Binding a strand edge on a pectate lyase superfamily domain

The edge of a β-sheet offers backbone hydrogen bonds that almost any extended chain could satisfy. A binder must hold a strand in register there while its side chains suit the mixed polar and hydrophobic surface alongside. Here the target is a pectate lyase superfamily domain-containing protein from flowering plants, and the binder is a 79-residue miniprotein. Nothing has been assayed, so all structures and effects on binding are predictions.

Target sequence: NAVFYARSFADKGGAQLYVPKGRWLTGSFNLTSHLTLFLEKDAIIIGAEESSQWPIVEPLPSYGQGLDLPGPRHRSLINGYNLTDVVITGNNGLIDGQGSVWWDWLRSHELNHSRPHLVEFLYSEEIVISNLTFLNSPAWSIHPVYCSNVKVHNVTIKTLLDAPLTDGIVPG

Starting binder: SGDRFELTEIERDGERWYRLRNVRDNSGSVFEFRLGDDEEKDELWVKIDADVASTRLWDAAMPVIQELLAALAAARRAR

The two are predicted to dock like this:
């Protein structure tokens, strides 16, 4: 309901989806244009550990081999497709990917599709991501592809050093 | 890749951070890295301030970040 209502006000100056203090478990979901997602202090969005909550989608054209595996991939937690004027920000709120289950699956060769990311924008523009902490992403925390005018400031990522960042071809 | 990155050490509030800056463009985009305080956990903290006109900065930075992480982990274990 909130997302649908927010889209109705987009032409009139945008809308805000406010995430209050608390722990909010969710699977993969989509944003809309002209939307501000605001995470309050002590607000935590938590990615579900069940891989079925992260649907399988077609691979990106720029990633011919995929991150971990060729072919279809898991959709990221928070997504934008063909959007404009989107802000994800907060009072230093937290997005927790619960990445350890994904890292374990990758290490044990039990992963059937490439790992998801936390925040992903495709074919989008005028994006601001700020004043947030990302914790233990399954792969990368912020993944803009085919986007323009993306600004990221005052963002902190916390993870484990030995968490697998990729399994495949990586320069360097 | 076609990007060049400059690695420098900086100090912030008494803690040593490593700053990665893309010297090919003067956008002011930076990634800063720090090992977490708990030496029994290999935690990595990354701070990002970037103004990106395109999406290529993220893709170009990943390989450099991964190589830096390996170097930091090896240096910490050697102590």
């Amino acid at each position: 309901n909130a997302v649908f209502y927010a889209r109705s006000f987009a032409d009139k100056g945008g809308a805000q989806l406010y995430v209050p203090k608390g722990r909010w478990l969710t699977g993969s979901f989509n944003l809309t244009s002209h939307l501000t997602l605001f995470l309050e202090k002590d607000a935590i969005i938590i990615g579900a550990e069940e891989s079925s909550q992260w649907p399988i989608v077609e691979p990106l054209p720029s990633y011919g081999q995929g991150l971990d595996l060729p072919g279809p991939r898991h959709r990221s937690l928070i997504n934008g497709y063909n959007l404009t004027d989107v802000v994800i920000t907060g009072n230093n709120g937290l997005i927790d990917g619960q990445g350890s289950v994904w890292w374990d699956w990758l290490r044990s060769h039990e992963l059937n599709h490439s790992r998801p990311h936390l925040v992903e924008f495709l074919y989008s523009e005028e994006i601001v991501i700020s004043n947030l902490t990302f914790l233990n992403s399954p792969a990368w925390s912020i993944h803009p592809v085919y986007c323009s005018n993306v600004k990221v400031h005052n963002v902190t990522i916390k993870t484990l050093l030995d968490a697998p960042l990729t399994d495949g071809i990586v320069p360097g | 890749s076609g990007d060049r990155f400059e690695l420098t050490e900086i100090e912030r509030d008494g803690e040593r951070w490593y700053r990665l800056r893309n010297v090919r463009d003067n956008s002011g985009s930076v990634f800063e890295f720090r090992l977490g305080d708990d030496e029994e956990k290999d935690e990595l903290w990354v701070k990002i301030d970037a103004d990106v006109a395109s999406t290529r900065l993220w893709d170009a930075a990943m390989p450099v970040i991964q190589e830096l992480l390996a170097a930091l982990a090896a240096a910490r274990r050697a102590r």

The binder's fourth strand and flanking loops, from Asp42 to Val52, run antiparallel to the target's Val150 through Leu161, and its helix lies alongside. Each round mutates the working design, the best binder so far.

The first round tests Asp42Phe. This loop aspartate packs against target Leu161 and shares a backbone hydrogen bond with it. The model suggests that the mutation leaves affinity much lower, and no reliable pose emerges. A bulky ring may not suit the loop leading into the strand.

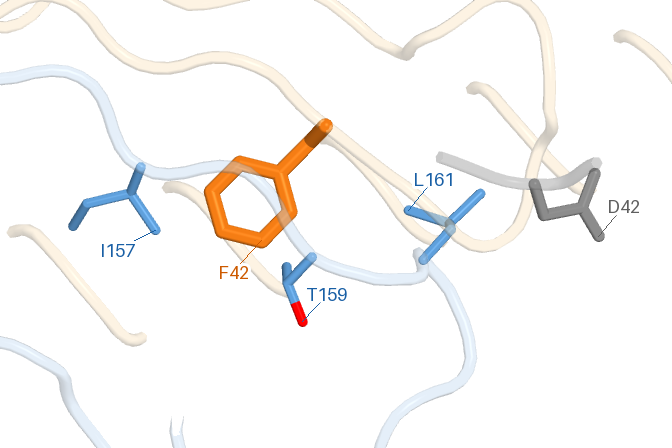
Asp42Phe overlaid on the earlier pose near target Ile157, Thr159 and Leu161, with the old side chain gray, the new one orange and target residues blue. Dashes in these pictures mark polar contacts in a single prediction; the text counts only contacts that most of the models share.

Met62Arg replaces a helix residue with no consistent target contact. This binder is predicted to bind about as strongly as the working design. Arginine reaches target Trp140 and Val170, but the cost of burying part of a charged side chain may offset that packing.

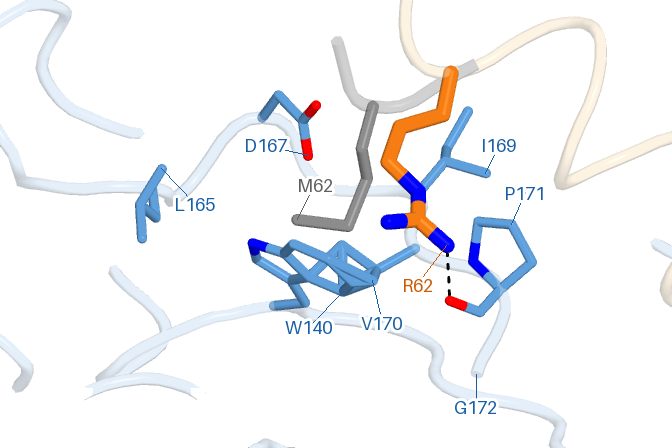
Met62Arg with target Trp140, Val170 and their neighbors.

Val52Ala shortens a loop residue whose backbone bonds to target Val150. Binding is predicted to be essentially unchanged. Alanine keeps that bond and adds one to target Asn149, suggesting that valine's branches contribute little.

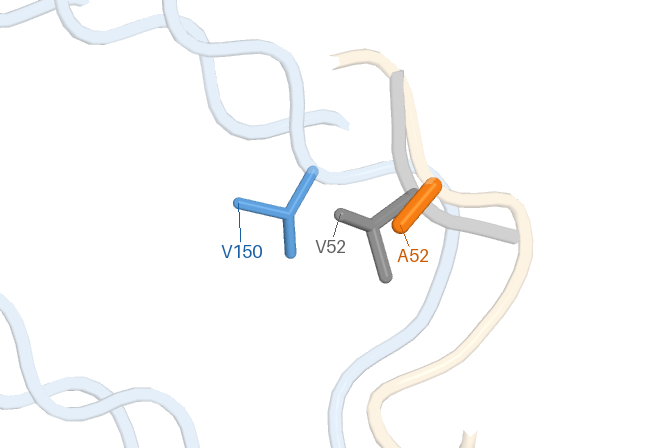
Val52Ala beside target Val150.

Val46Glu falls in the strand, at a backbone hydrogen bond to target Ile157. The modelled complex is far less tight, with no dependable arrangement. The side chain probably faces a hydrophobic interior, where a carboxylate would lose its water without compensation.

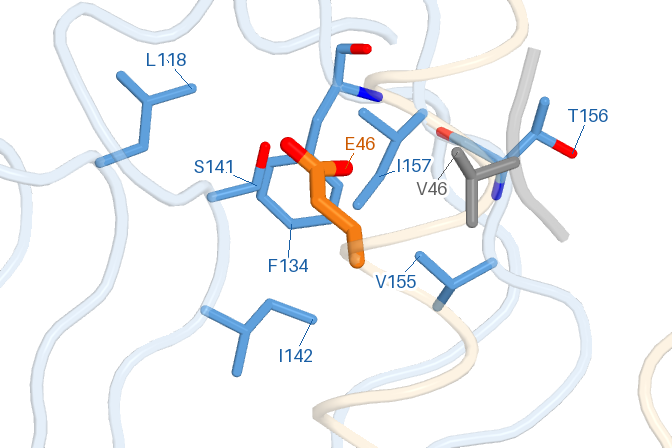
Val46Glu overlaid on the earlier pose near target Phe134, Ile142, Val155 and Ile157.

Val52Glu returns to the loop residue bonded to target Val150. The model suggests higher affinity, and this becomes the working design. Glutamate only grazes Val150, while binder Asp51 gains a hydrogen bond to target His153 and binder Ile48 loses one to target Asn154. The benefit may be indirect, with a well-solvated side chain letting the loop settle differently.

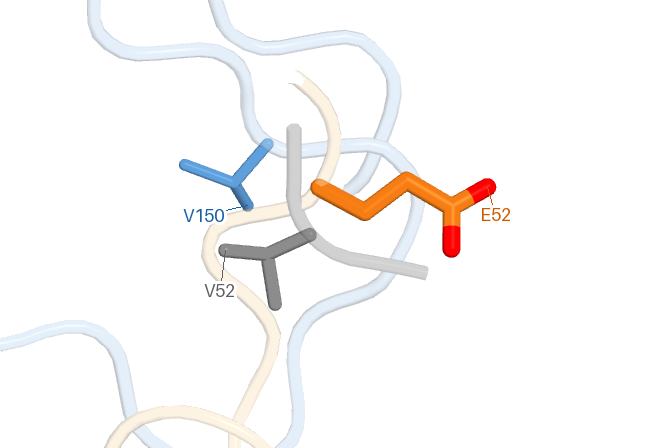
Val52Glu beside target Val150.

The next round combines Glu52Ile, Met62Leu and Leu69Phe. In the working design, Glu52 brushes target Val150, while in the helix Met62 rests on target Trp140 and Leu69 on target Leu165 and Thr166. This binder is predicted to bind more weakly. Ile52 packs and bonds with Val150, Leu62 meets Leu165, and Phe69 meets target Leu161, but binder Leu35 and Leu44 each lose a contact. The decline cannot be assigned to one mutation.

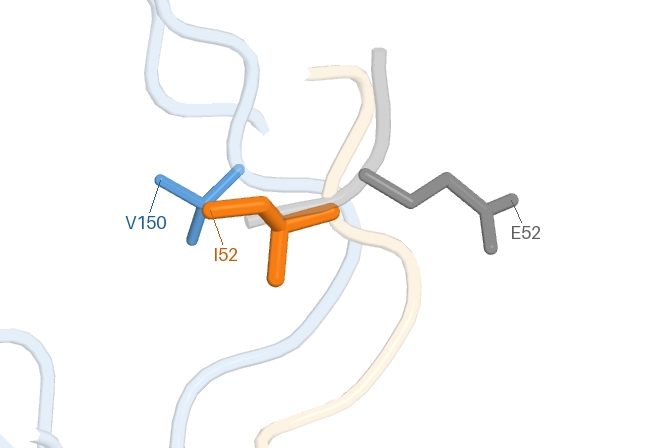
Glu52Ile beside target Val150.

Leu44Phe, Ile48Lys and Ala53Asn also arrive together. In the strand, Leu44 packs on target Thr159 and Leu161, and Ile48 on target Val152 and Ile157; loop residue Ala53 lies against target Val150. All three also make backbone bonds. The set is predicted to weaken binding greatly, and no pose can be trusted. Lysine among hydrophobic residues is a plausible cause, though it is not tested alone.

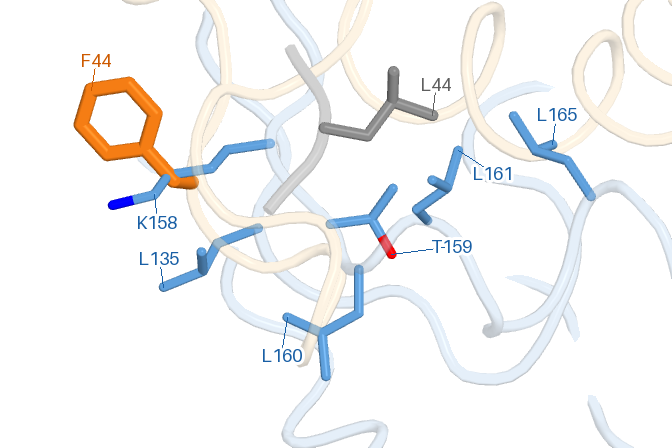
Leu44Phe overlaid on the earlier pose near target Thr159, Leu161 and Leu165.

Lys47Pro changes a strand residue in only light contact with target Val155 and Thr156. The complex is computed to be much less tight, and its geometry is uncertain. Proline lacks an amide hydrogen and restricts the backbone, so it probably disrupts the strand itself.

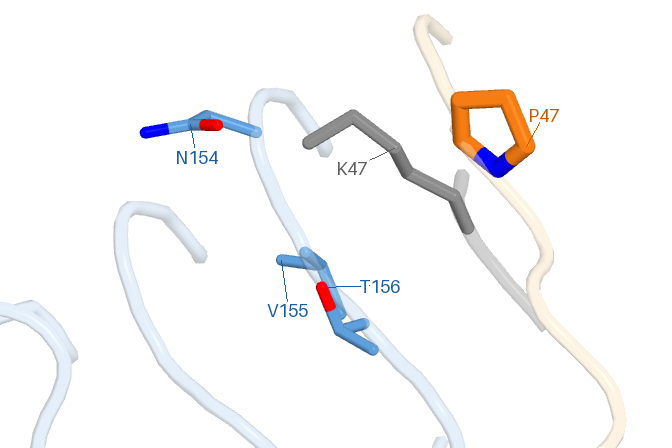
Lys47Pro with target Asn154, Val155 and Thr156.

Asp49Glu lengthens a strand side chain that hydrogen-bonds to target His153. The model leaves affinity about where it was. Glutamate keeps the bond, packs on the histidine and reaches the backbone of target Asn154, but binder Asp51 loses its own bond to His153. The gains and the loss may cancel.

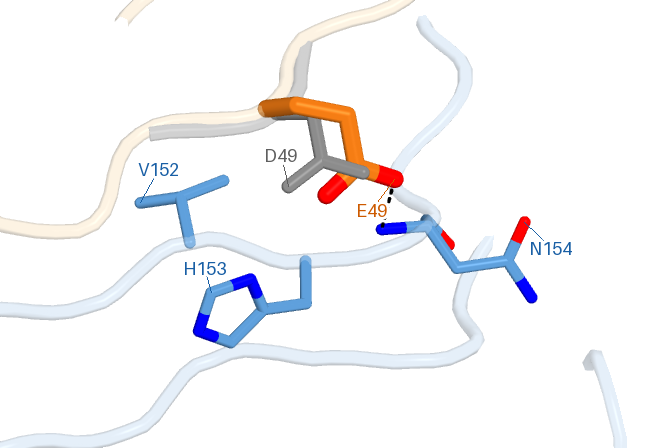
Asp49Glu with target Val152, His153 and Asn154.

Asp42Ser revisits the loop residue on target Leu161, whose charge now lies close to target Asp162. This binder is expected to bind more weakly. Serine removes the like-charge pairing and keeps the local contacts, but binder Leu44 and Ala73 no longer pack on Leu161. Since phenylalanine also fares poorly here, aspartate may help shape the loop.

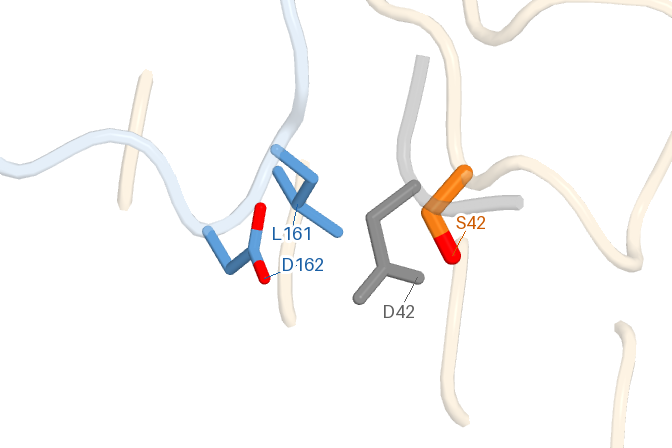
Asp42Ser with target Leu161 and Asp162.

Asp59Ala removes a helix carboxylate that hydrogen-bonds to the backbone of target Gly172. The mutation is predicted to strengthen binding greatly and joins the working design. Alanine scarcely meets target Trp140, but binder Thr55 now packs on target His143, Ala53 on target Val152, and Ile48 regains its backbone bond to target Asn154. Alanine favors helices, and losing a charge beside the tryptophan may let this one seat better.

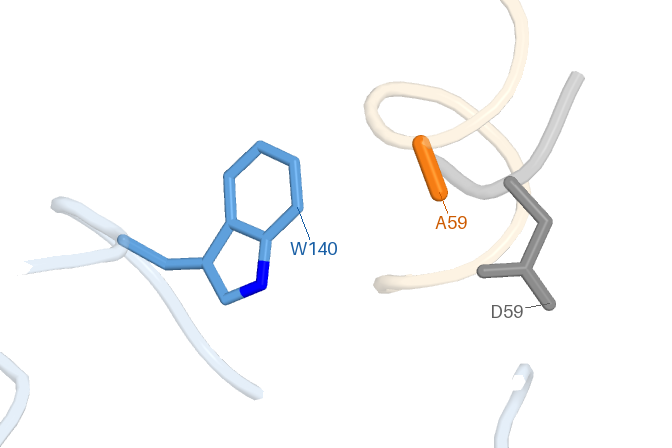
Asp59Ala near target Trp140, with the old binder overlaid on the new pose.

Asp42Phe, Val46Trp and Ile48Ser alter residues whose backbones pair with the target at Leu161, at Ile157, and at Asn154 and Val155, respectively. Asp42 also packs on Leu161, and Ile48 on target Val152 and Ile157. The modelled complex is far less tight, with no settled pose. Asp42Phe was damaging alone in the starting design, so the other two mutations cannot be judged separately.

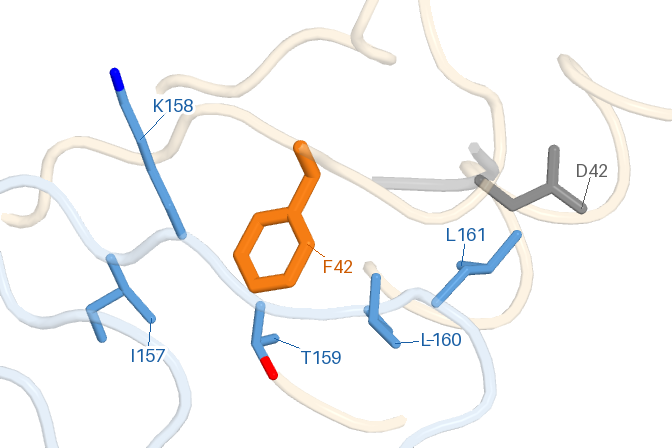
Asp42Phe overlaid on the earlier pose near target Ile157 through Leu161.

Leu69Gln makes a helix residue polar where it now just skims target Leu161. The model suggests much lower affinity. Glutamine packs on target Leu165 and bonds to the backbone of target Leu160 and Leu161, while binder Thr55 leaves target His143. The new bonds may not repay the cost of desolvating an amide in hydrophobic surroundings.

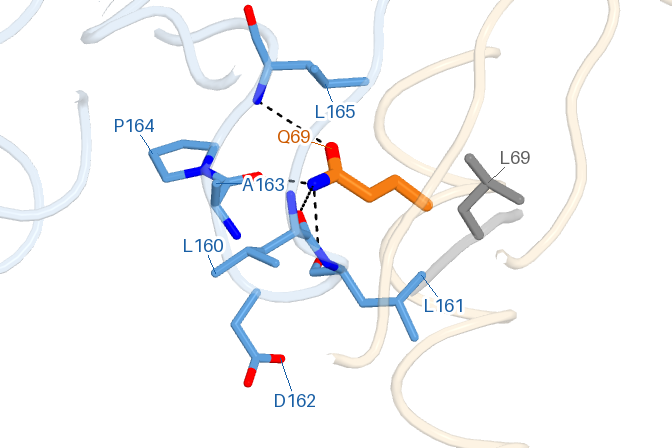
Leu69Gln near target Leu160, Leu161 and Leu165, with the old binder overlaid on the new pose.

Glu52Gln neutralizes the loop glutamate, which now hydrogen-bonds to the backbone of target Asn149. This binder is predicted to bind more weakly. Glutamine loses that bond and only brushes target Val150, and binder Trp58 and Met62 also lose contacts. Given the earlier valine and alanine results, the carboxylate seems to matter more than side-chain size.

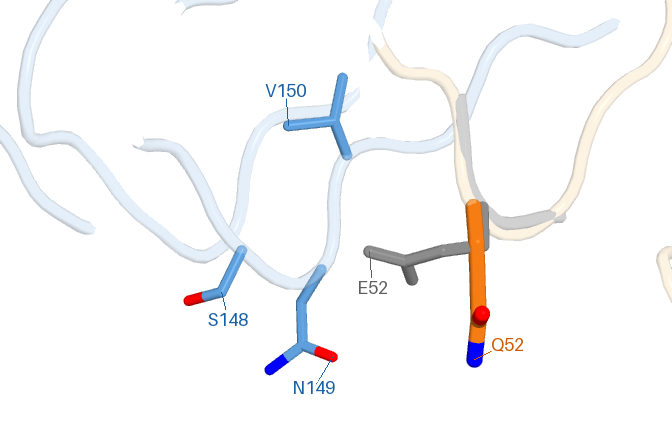
Glu52Gln with target Ser148, Asn149 and Val150.

Gly2Asp, Lys41Arg and Trp58Phe come next. Neither loop residue, Gly2 or Lys41, has a lasting target contact, whereas Trp58 in the helix packs on target Trp140, Ile142 and Val152 and bonds to the Ile142 backbone. The set is predicted to strengthen binding and is carried forward. Asp2 stays clear, Arg41 packs on target Leu160, and Phe58 sits among target Trp140, Ile142 and Pro144 without the hydrogen bond. Either a better ring fit or the arginine contact could contribute, but neither is isolated.

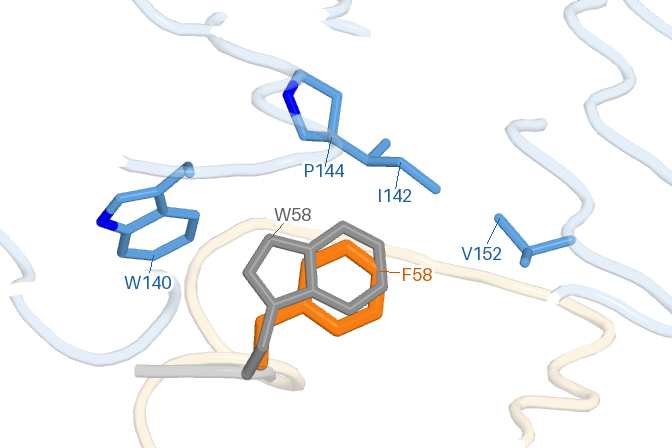
Trp58Phe with target Trp140, Ile142, Pro144 and Val152.

Another round joins Glu32Asp, Trp45Glu and Gln66Ala. Glu32, in the third strand, makes no regular target contact; Trp45, in the fourth, packs on target Lys158; and Gln66, in the helix, lightly touches target Leu161 and Thr166. The complex is computed to be about as tight as before, so the working design stands. Asp32 remains clear, Glu45 packs on target Thr156 and Lys158, and Ala66 meets target Ile169. These positions appear tolerant, although opposing effects could be hidden.

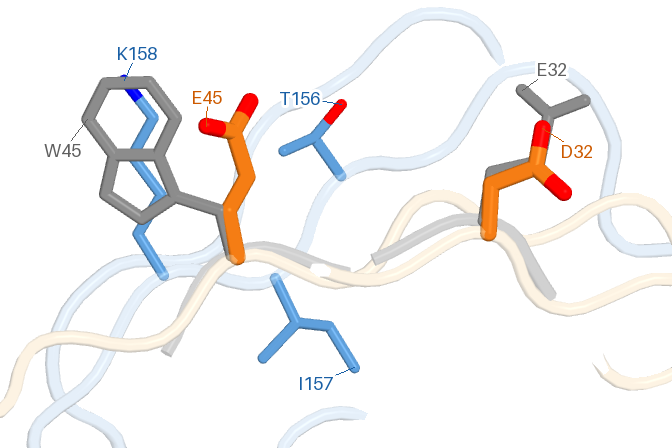
Trp45Glu and Glu32Asp, with target Thr156, Ile157 and Lys158.

The best design overall carries Gly2Asp, Lys41Arg, Val52Glu, Trp58Phe and Asp59Ala. It is predicted to bind far more strongly than the starting binder, with a confidently modelled interface.

Final binder: SDDRFELTEIERDGERWYRLRNVRDNSGSVFEFRLGDDEERDELWVKIDADEASTRLFAAAMPVIQELLAALAAARRAR

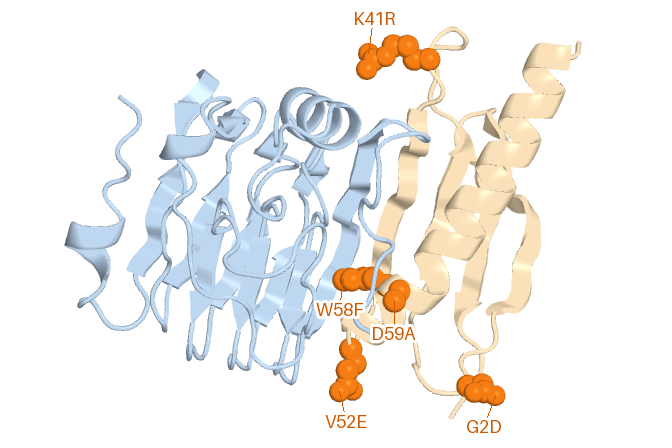
The final complex, with the target pale blue, the binder pale orange and the side chains changed from the start as orange spheres.

For this target, the predictions favor an unbroken strand paired with the edge from Val150 to Leu161, through binder positions 42, 44, 46, 48, 50 and 53. The favored design keeps aliphatic side chains at Leu44, Val46 and Ile48, with aspartate at 42, glutamate at 52 and either acid at 49, near target His153. Its helix offers an aromatic ring at 58 to target Trp140, Ile142 and Pro144, a small neutral residue at 59, and leucine at 69 beside target Leu161.

The predictions argue against proline in the pairing strand, a carboxylate at 46 or 59, phenylalanine or serine at 42, and glutamine at 52 or 69. They favor matching each side chain to its surroundings, since added hydrogen bonds do not reliably raise the computed affinity.